Biochemist: How does an antibody grip a surface where flexible, greasy methionines lie among charged side chains? That is the problem posed by this site on a bacterial SCP2 domain-containing protein.

The target is: MSLKELFAGLQEKINSDPSKIAGIAATYQFCLSGEGGGDYNVVFADGTGQVNEGLADNANITIRMEAVDFLDLTTGKLDAMGAFMTGKLKVEGDMSLAMRLQGLLG

The starting antibody Fv is: VH: QITLKESGPTLVKPTQTLTLTCTFSGFSLNTRRSGVSWIRQPPGKALEWLASILYNDGNVNNPSLKSRLTVTKDTSKNQVVLTMTNMDPVDTATYYCARLLFYGFVLLGFDVWGQGTLVTVSS VL: DIQMTQSPSSLSTSVGDRVTITCRASQGVSELLAWYQQKPGKAPKLLIYAASSLQSGVASRFSGSGSGTDFTFTISSLQPEDVATYFCQQTFDTPPTFGQGTKLEIK

This is the structural model for those sequences.
């Protein structure tokens, strides 16, 4: 599975269950490095979320991982807490937004 | 009320292996987003994180101590055990166990600590 | 490893005074910074997490601010029971590292 395919699926998940994003007004940035990597952002506003390629102008929270680790995270092969504790997963920005992310990634 | 308590020897000779037990109550390592860490403080010096063990058997050791550290848990006894090999006088410190504080998967700190146990390494 | 440097290393001031302690990280740690109080012979006590969030049961005279590399811990009006050593700690990267501490005394 490529990152492009993963984020297309994330867009579909966001569209199918608006209850998980209710009340979110924020921009999430994903900076995914290494083989098959790329930058993606998700803009939440007005009860909707839009996945875009590239860097956002004003991200409220940024997630940094190697792309292969991110794919393992989303498939359940990699535990998020363990990934954080080993330095594979970096989180920058508004920590109050971090909890909302949990429902989107897994 | 959450409590943790360290137990084990207070005097160890150089080259010996230290084994410390953390016994805790008021929470369980079976619960998601739970974990226990070992932290030490040499007399008059800064605290040093040694290792953490998580609910899912995830174990993270301080790289500076390499393979000297082993941490295991017995969730039925609410215990975590630290084993540290090849002790040296520079390892003289108060050893604490502490509960990890998370917000989701993000570490925020250590919110409950044991009273600590002083371990002296001397011949 | 991310090095945490506190200033000052010691401080002597009067009951009722405003106390300010700073902590600088050797690289950015976002807002993932905690503050602890440690009294002689006792374990550290968590006061503040995520740079500015007050731990439950901690007096409101304690506060924190900052992000990135520069952080400030404040006691708005020093009380006699606040005599202790104060430590910052980053939780951004492994190993989570502590500052060397600031010893606070009353004149």
């Amino acid at each position: 599975m490529s990152l492009k395919e993963l984020f297309a699926g994330l867009q579909e998940k966001i569209n199918s269950d608006p209850s998980k994003i209710a009340g979110i007004a924020a921009t999430y940035q994903f900076c995914l490095s290494g083989e098959g990597g790329g930058d993606y952002n998700v803009v939440f506003a007005d009860g909707t979320g839009q996945v875009n390629e590239g860097l956002a102008d004003n991200a409220n929270i940024t997630i940094r991982m190697e792309a292969v680790d991110f794919l393992d995270l989303t498939t359940g092969k990699l535990d998020a807490m363990g990934a954080f504790m080993t330095g594979k997963l970096k989180v920058e920005g508004d920590m109050s937004l971090a909890m909302r992310l949990q429902g989107l990634l897994g | 009320q959450i409590t943790l308590k360290e137990s084990g020897p207070t005097l160890v000779k150089p080259t010996q292996t230290l084994t410390l037990t953390c016994t805790f109550s008021g929470f369980s390592l079976n619960t998601r987003r739970s974990g226990v860490s070992w932290i030490r403080q040499p007399p008059g010096k800064a605290l040093e994180w040694l290792a953490s063990i998580l609910y899912n058997d995830g174990n993270v050791n301080n790289p500076s101590l390499k393979s000297r550290l082993t941490v295991t848990k017995d969730t039925s006894k609410n215990q975590v055990v630290l084993t540290m090999t090849n002790m040296d006088p520079v390892d003289t410190a108060t050893y604490y166990c502490a509960r990890l504080l998370f917000y989701g998967f993000v570490l925020l700190g250590f919110d409950v600590w044991g009273q600590g146990t002083l371990v002296t390494v001397s011949s | 490893d991310i090095q945490m440097t506190q200033s000052p290393s010691s401080l002597s001031t009067s009951v009722g005074d405003r106390v300010t302690i700073t902590c600088r990280a050797s690289q950015g740690v976002s807002e993932l910074l905690a503050w602890y109080q440690q009294k002689p012979g006792k374990a550290p006590k968590l006061l503040i997490y995520a740079a500015s969030s007050l731990q439950s049961g901690v007096a409101s005279r304690f506060s924190g601010s900052g992000s990135g590399t520069d952080f400030t811990f404040t006691i708005s009006s020093l009380q006699p029971e606040d005599v202790a050593t104060y430590f910052c700690q980053q939780t951004f990267d492994t190993p989570p590292t502590f500052g060397q501490g600031t010893k606070l005394e009353i004149k």

Structural biologist: Every structure and verdict here comes from prediction, with no affinity measured. Numbering runs sequentially along each chain. Antibody residues are marked heavy or light, and unmarked ones belong to the target. Each step is compared with the best design so far, the incumbent.

Biochemist: The first step combines heavy R33G with light L32F and T94K. What do the original residues do?

Structural biologist: Heavy Arg33 rests on Met81 and hydrogen-bonds to Gln102, light Leu32 contacts Phe84 and Met95, and light Thr94 bonds to the Met85 backbone. Predicted affinity is essentially unchanged, so the starting design stays. Both hydrogen bonds vanish, while light Phe32 meets Val91 and Met95 and light Lys94 reaches Thr86. New packing may offset the polar losses.

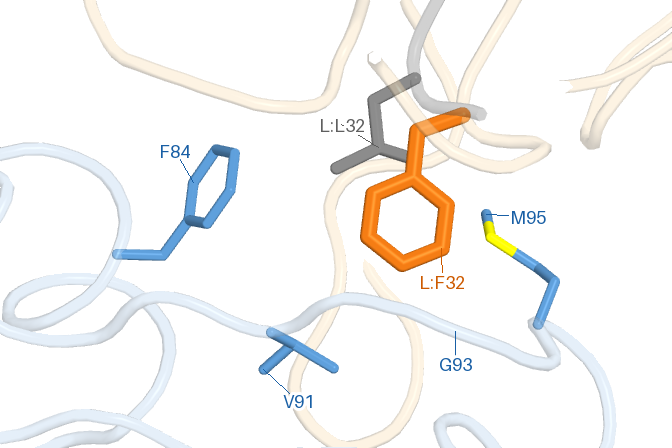
Light L32F, with the old side chain gray, the new one orange, and target Phe84, Val91 and Met95 blue. The close-ups each come from a single predicted structure, whose polar contacts are dashed; the text counts only contacts that most of the models share.

Biochemist: What about heavy L107F with light S30Y and F92G?

Structural biologist: Heavy Leu107 covers Phe84 and Met85, light Ser30 touches Glu92 and bonds to the Gly93 backbone, and light Phe92 lies against Lys90 and Glu92. The calculation has no preference, and the incumbent stands. Light Tyr30 spreads over Glu92, Gly93 and Met95, perhaps compensating as light Gly92 gives up its packing and heavy Phe107 loses Met85.

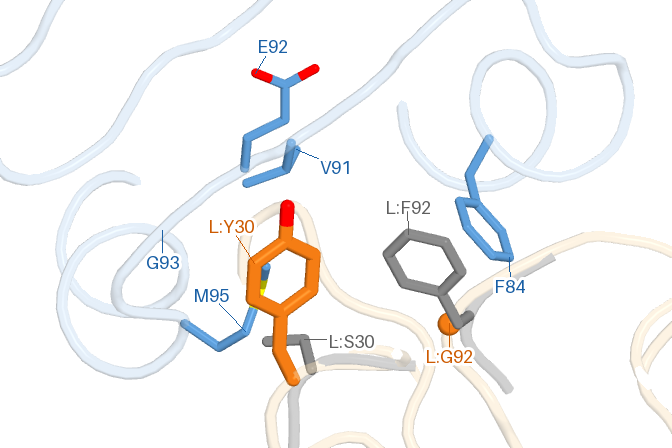
Light S30Y and F92G near target Phe84, Glu92, Gly93 and Met95, with the old binder overlaid on the new pose.

Biochemist: And trimming two methyl groups, with light T91S and T94S?

Structural biologist: Light Thr91 grazes Phe84, and light Thr94 has that backbone bond to Met85. The pair is expected to enhance affinity and is carried forward. Both serines preserve those interactions, and light Ser94 adds packing against Thr86. Less branching may let the loop settle closer, though neither substitution is tested alone.

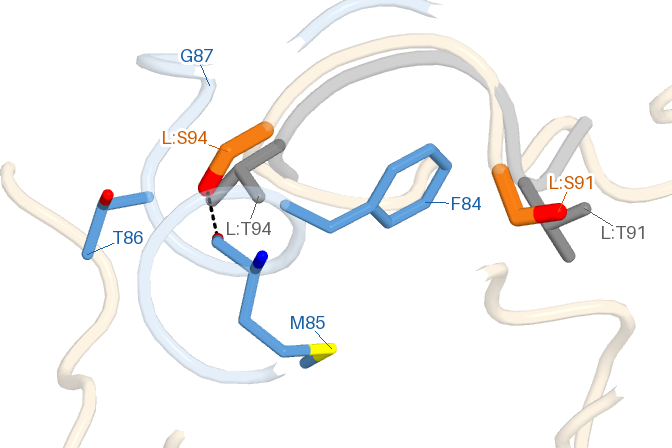
Light T91S and T94S beside target Phe84, Met85 and Thr86.

Biochemist: In the same loop, how do light D93I and S94P fare?

Structural biologist: Light Asp93 forms a salt bridge with Lys90, while light Ser94 engages Met85 and Thr86. The calculation disfavors this step. Light Ile93 finds no lasting partner, and light Pro94 lies along Met85, Thr86 and Gly87 without the hydrogen bond. Nonpolar contact probably cannot repay the two lost polar interactions.

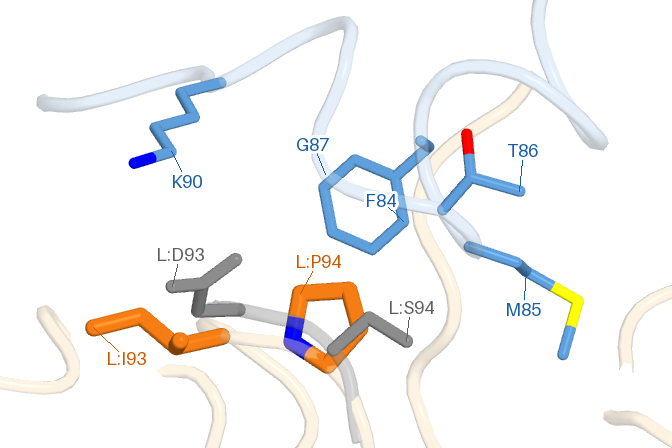
Light D93I and S94P near target Met85, Thr86, Gly87 and Lys90.

Biochemist: Turning to CDR-H3, what happens with heavy Y103N and F105K?

Structural biologist: Heavy Tyr103 covers Met95, Ser96 and Met99, and heavy Phe105 nestles among Ala80, Met81, Leu89, Val91, Ala98 and Gln102. Replacing them is expected to reduce affinity sharply. Heavy Asn103 retains only Met99, and heavy Lys105 makes just glancing contacts. Losing two rings while bringing charge into a largely hydrophobic pocket is the likely cost.

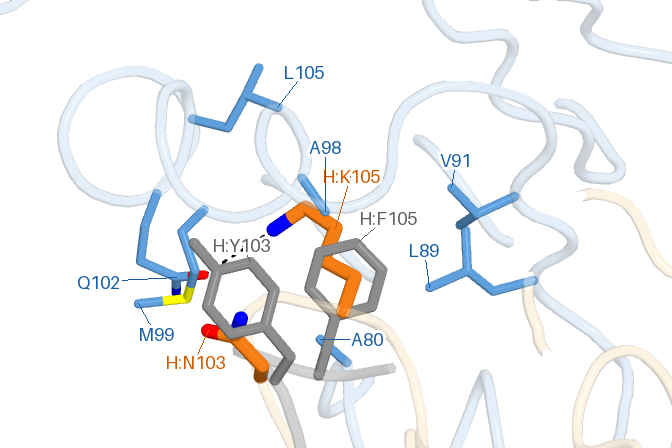
Heavy Y103N and F105K among target Ala80, Leu89, Val91, Ala98 and Met99.

Biochemist: Next comes heavy S34K with light E31G and F92Y.

Structural biologist: Heavy Ser34 skims Met81, light Glu31 now only brushes Gly93, and light Phe92 leans on Lys90 and Glu92. The prediction is about level, so nothing is adopted. Light Tyr92 keeps the packing and adds a hydrogen bond to Glu92, heavy Lys34 remains peripheral, and light Gly31 loses touch. Any benefit from that bond may be small or cancelled.

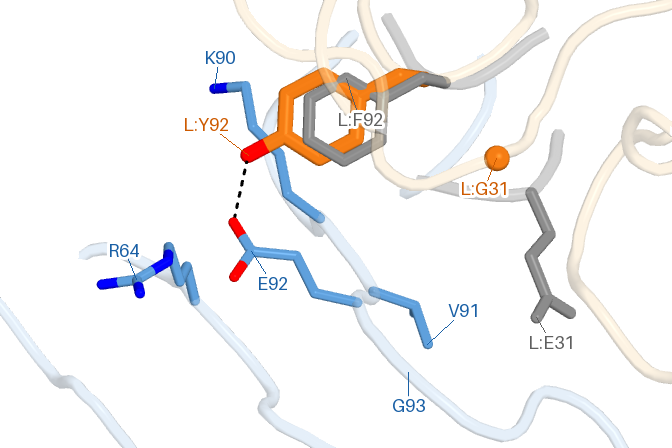
Light F92Y and E31G beside target Lys90, Glu92 and Gly93.

Biochemist: Suppose light F92Y comes with heavy L100N instead?

Structural biologist: Light Phe92 again starts against Lys90 and Glu92, and heavy Leu100 scarcely reaches Met85. This combination is favored by the calculation and becomes the incumbent. Light Tyr92 again bonds to Glu92, while heavy Asn100 stays marginal. A hydroxyl suits an acidic neighbor, but given the previous step, the credit belongs to the pair.

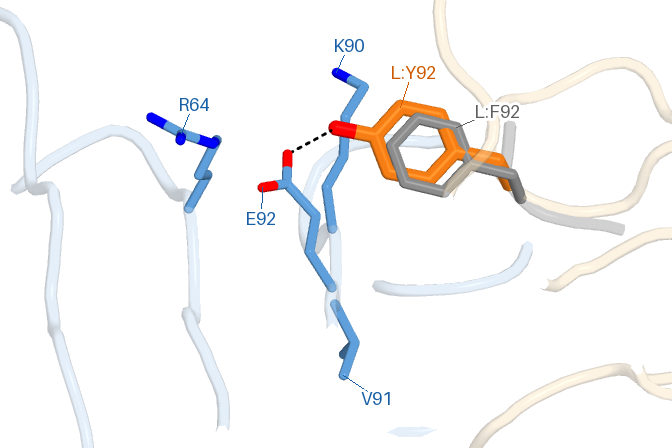
Light F92Y alongside target Arg64, Lys90 and Glu92.

Biochemist: What follows from heavy G58E and light L32N?

Structural biologist: Heavy Gly58 has no regular partner, whereas light Leu32 spans Phe84 and Met95. The substitutions are expected to reduce affinity and are dropped. Light Asn32 keeps only Met95, and heavy Glu58 skirts Gly82 and Thr86. Heavy Arg33 gains contacts, but these may not cover the loss of heavy Asn56's bond to Asp79 and some packing on Met81 and Met85.

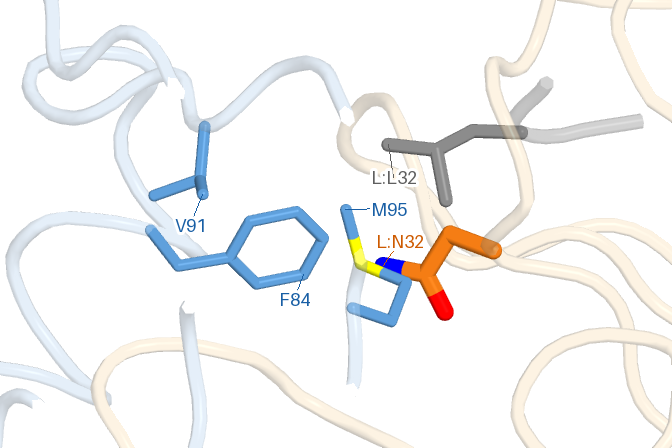
Light L32N near target Phe84, Val91 and Met95.

Biochemist: And heavy G58E and light L32N together with light E31S?

Structural biologist: The first two start as before, and light Glu31 just brushes Gly93. The calculation favors this trio, and all three enter the incumbent. Light Ser31 grazes Met95, which light Asn32 and now heavy Leu108 press against. Only light E31S separates this design from the previous one, so it makes the difference in this background. It may relieve repulsion, since light Glu31 lies near Asp94 in the starting model. Yet heavy Glu58 now approaches the like-charged Asp79, so the contacts explain the gain only partly.

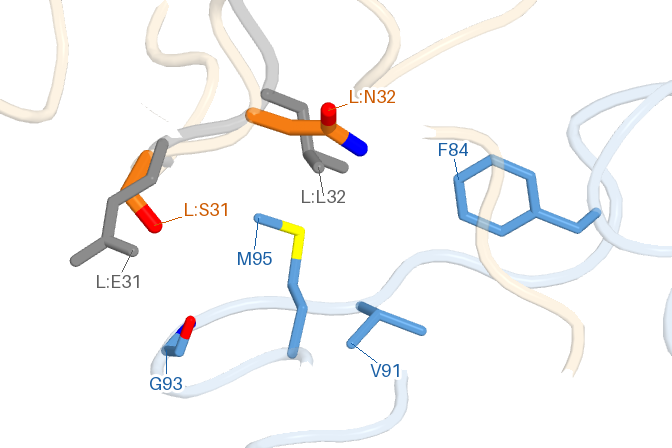
Light E31S and L32N near target Phe84, Gly93 and Met95.

Biochemist: How about heavy S34F and Y103S?

Structural biologist: Heavy Ser34 hardly meets Met81, while heavy Tyr103 lies across Met95, Ser96 and Met99. This step is strongly disfavored by the calculation. Heavy Ser103 holds only Met99, heavy Phe34 adds little, and heavy Tyr55 loses its bond to Asp79. As with asparagine earlier, a short side chain probably cannot replace the ring's coverage.

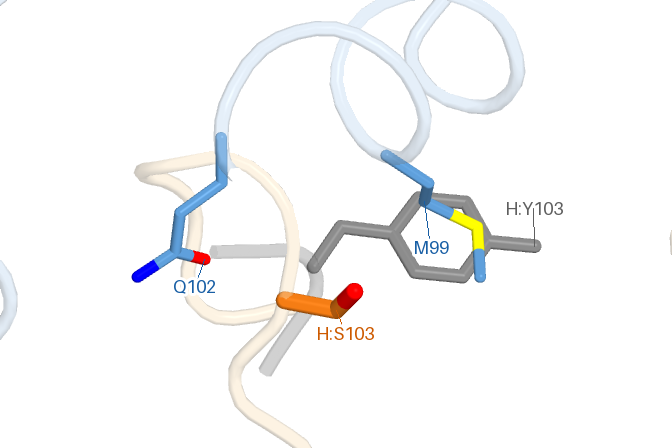
Heavy Y103S near target Met99 and Gln102, with the old binder overlaid on the new pose.

Biochemist: What do heavy G104K and F105L do alongside light N32W?

Structural biologist: Heavy Gly104 skims Met81 and Met99, heavy Phe105 fills its pocket, now including Leu101, and light Asn32 contacts Met95. A large reduction in affinity is expected. Heavy Leu105 reaches just Ala80, Phe84 and Leu89. Heavy Lys104 takes up Met95 and Met99 as heavy Tyr103 loses Met99, and light Trp32 bonds to the Val91 backbone. Poorer pocket filling and crowding could both contribute.

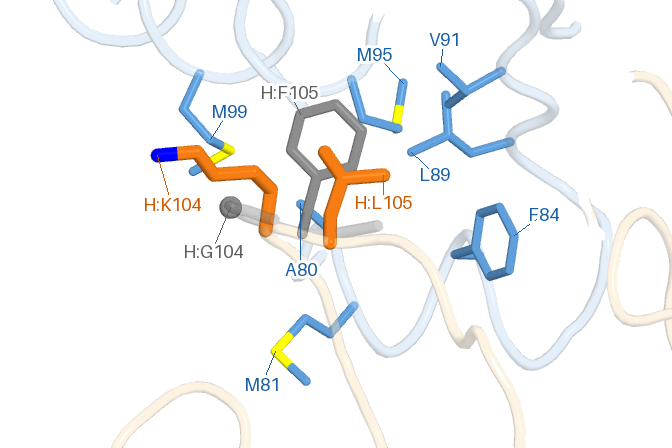
Heavy G104K and F105L among target Ala80, Phe84, Leu89, Met95 and Met99.

Biochemist: Then consider two aromatics, heavy E58Y and light N32F.

Structural biologist: Heavy Glu58 sits near Asp79, and light Asn32 against Met95. The calculation heavily disfavors the exchange. Heavy Tyr58 gains Gly82 and Thr86, and light Phe32 adds Val91, but heavy Trp49 and heavy Leu54 leave Met85, and heavy Tyr55 loses its Asp79 bond. Accommodating the rings may disturb packing elsewhere.

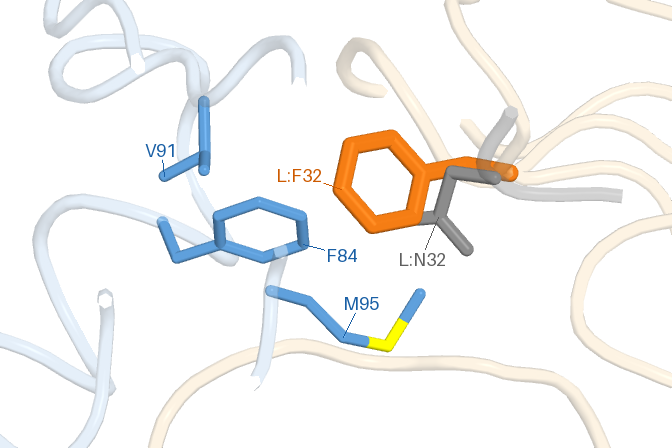
Light N32F beside target Phe84, Val91 and Met95.

Biochemist: Where do heavy G104P and light S30H lead?

Structural biologist: Heavy Gly104 lies loosely by Met81 and Met99, while light Ser30 meets Glu92 and bonds to the Gly93 backbone. Together they are expected to reduce affinity greatly. Light His30 preserves both interactions and heavy Pro104 meets Gln102, but packing around Met81 and Met85 rearranges. With lysine also in a losing design, this loop may need glycine's small size or flexibility.

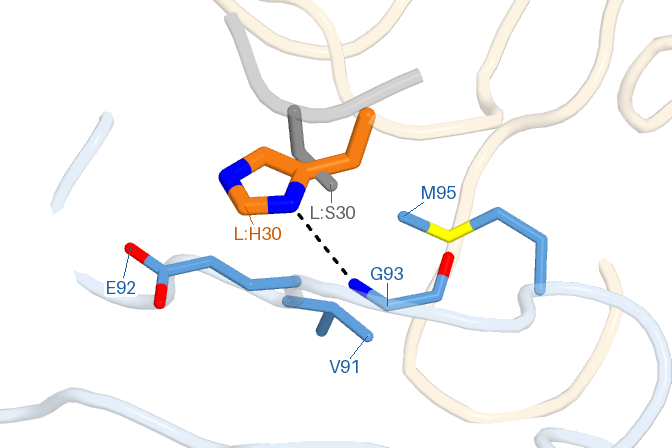
Light S30H near target Glu92, Gly93 and Met95.

Biochemist: What of heavy R33V with light N32I?

Structural biologist: Heavy Arg33 by now only grazes Met81 and Met99, and light Asn32 rests on Met95. The pair is disfavored by the calculation. Heavy Val33 stays marginal, and light Ile32 adds Phe84 while heavy Leu108 loses Met95. That trade does not clearly explain the result.

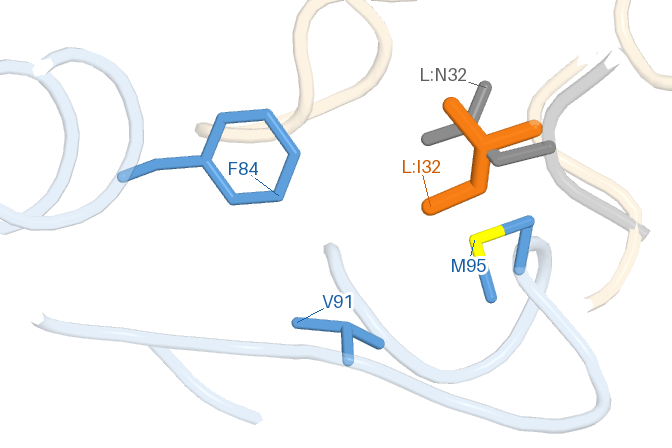
Light N32I alongside target Phe84, Val91 and Met95.

Biochemist: And heavy L107P with light D93E?

Structural biologist: Heavy Leu107 bridges Phe84 and Met85, and light Asp93 pairs with Lys90. Expected affinity is much reduced. Light Glu93 retains the salt bridge, but heavy Pro107 loses Met85, and neighboring loop residues lose contacts with Ala98 and Val91. Proline plausibly distorts CDR-H3, although the longer acid could share the blame.

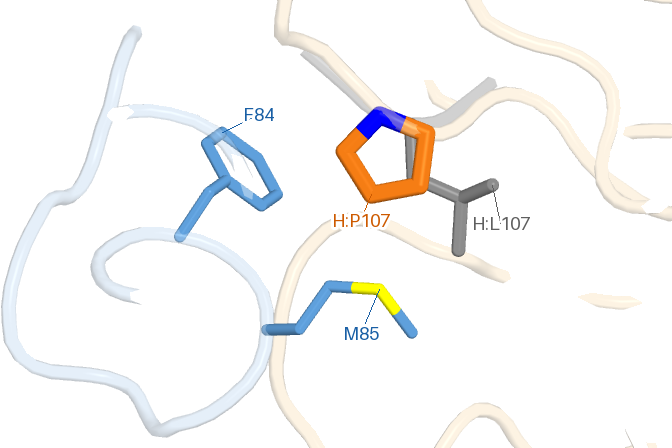
Heavy L107P beside target Phe84 and Met85.

Biochemist: What if heavy V60D and light N32K introduce charges?

Structural biologist: Heavy Val60 sits against Met85 and Thr86, and light Asn32 against Met95. The calculation disfavors this by a wide margin. Both replacements keep those partners, and light Lys32 adds a bond to the Val91 backbone, though some packing elsewhere disappears. Stripping water from charges beside methionines is probably expensive.

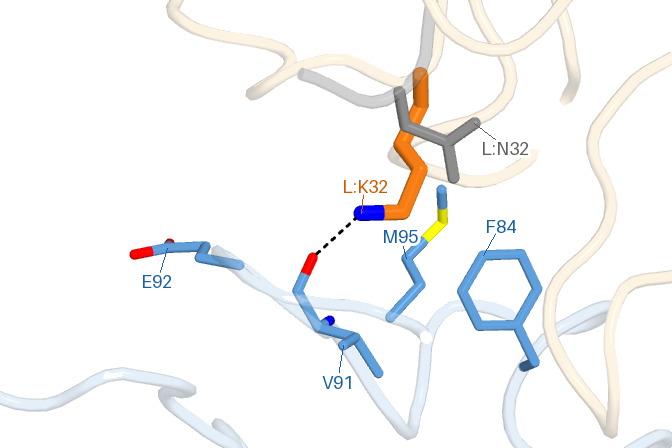
Light N32K near target Val91, Glu92 and Met95.

Biochemist: How do heavy R32T and V60I compare?

Structural biologist: Heavy Arg32 brushes Asp79 and Gln102, and heavy Val60 contacts Met85 and Thr86. Predicted affinity holds about steady, leaving the incumbent in place. Heavy Thr32 has no persistent contact, and heavy Ile60 keeps both partners, suggesting room for a slightly larger hydrophobic group.

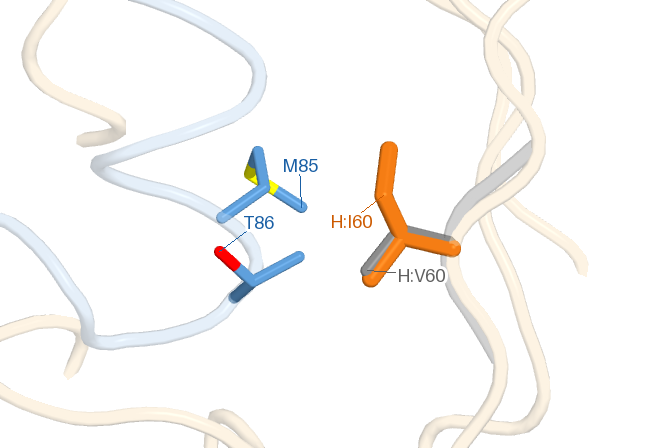
Heavy V60I beside target Met85 and Thr86.

Biochemist: Which design comes out best overall?

Structural biologist: The incumbent from step nine, which is expected to bind far better than the start. It carries heavy G58E and L100N with light E31S, L32N, T91S, F92Y and T94S, and its interface is confidently predicted.

Its sequence is: VH: QITLKESGPTLVKPTQTLTLTCTFSGFSLNTRRSGVSWIRQPPGKALEWLASILYNDENVNNPSLKSRLTVTKDTSKNQVVLTMTNMDPVDTATYYCARNLFYGFVLLGFDVWGQGTLVTVSS VL: DIQMTQSPSSLSTSVGDRVTITCRASQGVSSNLAWYQQKPGKAPKLLIYAASSLQSGVASRFSGSGSGTDFTFTISSLQPEDVATYFCQQSYDSPPTFGQGTKLEIK

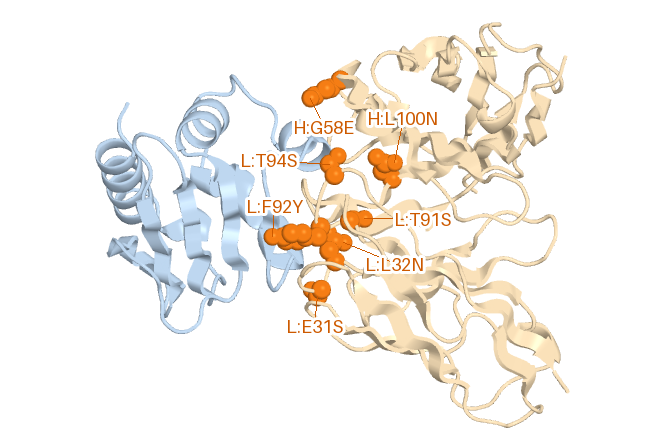
The final complex, with the target pale blue, the binder pale orange, and side chains differing from the start as orange spheres.

Biochemist: So what does this target want from a binder?

Structural biologist: The predictions favor a hydrophobic center built on CDR-H3. That means aromatic rings at heavy 105, for the pocket around Leu89 and Val91, and heavy 103, across Met95 and Met99, with glycine between them. Aliphatic side chains at heavy 106 and 107 cover Phe84. Heavy Leu54 and heavy Phe102 meet Met81 and Met85, and valine or isoleucine suits heavy 60.

Around that center, they favor matched polar groups: heavy Tyr55 for Asp79, light Tyr92 for Glu92, light Asp93 for Lys90, and serines at light 30 and 94 for the target backbone. Light Asn32 is favored when accompanied by serine rather than glutamate at light 31.

They argue against shrinking the central rings, putting proline in CDR-H3, pressing charge onto hydrophobic patches, or adding bulk that gains local contacts while displacing others. Because the substitutions come in groups, most preferences at single positions remain inferences.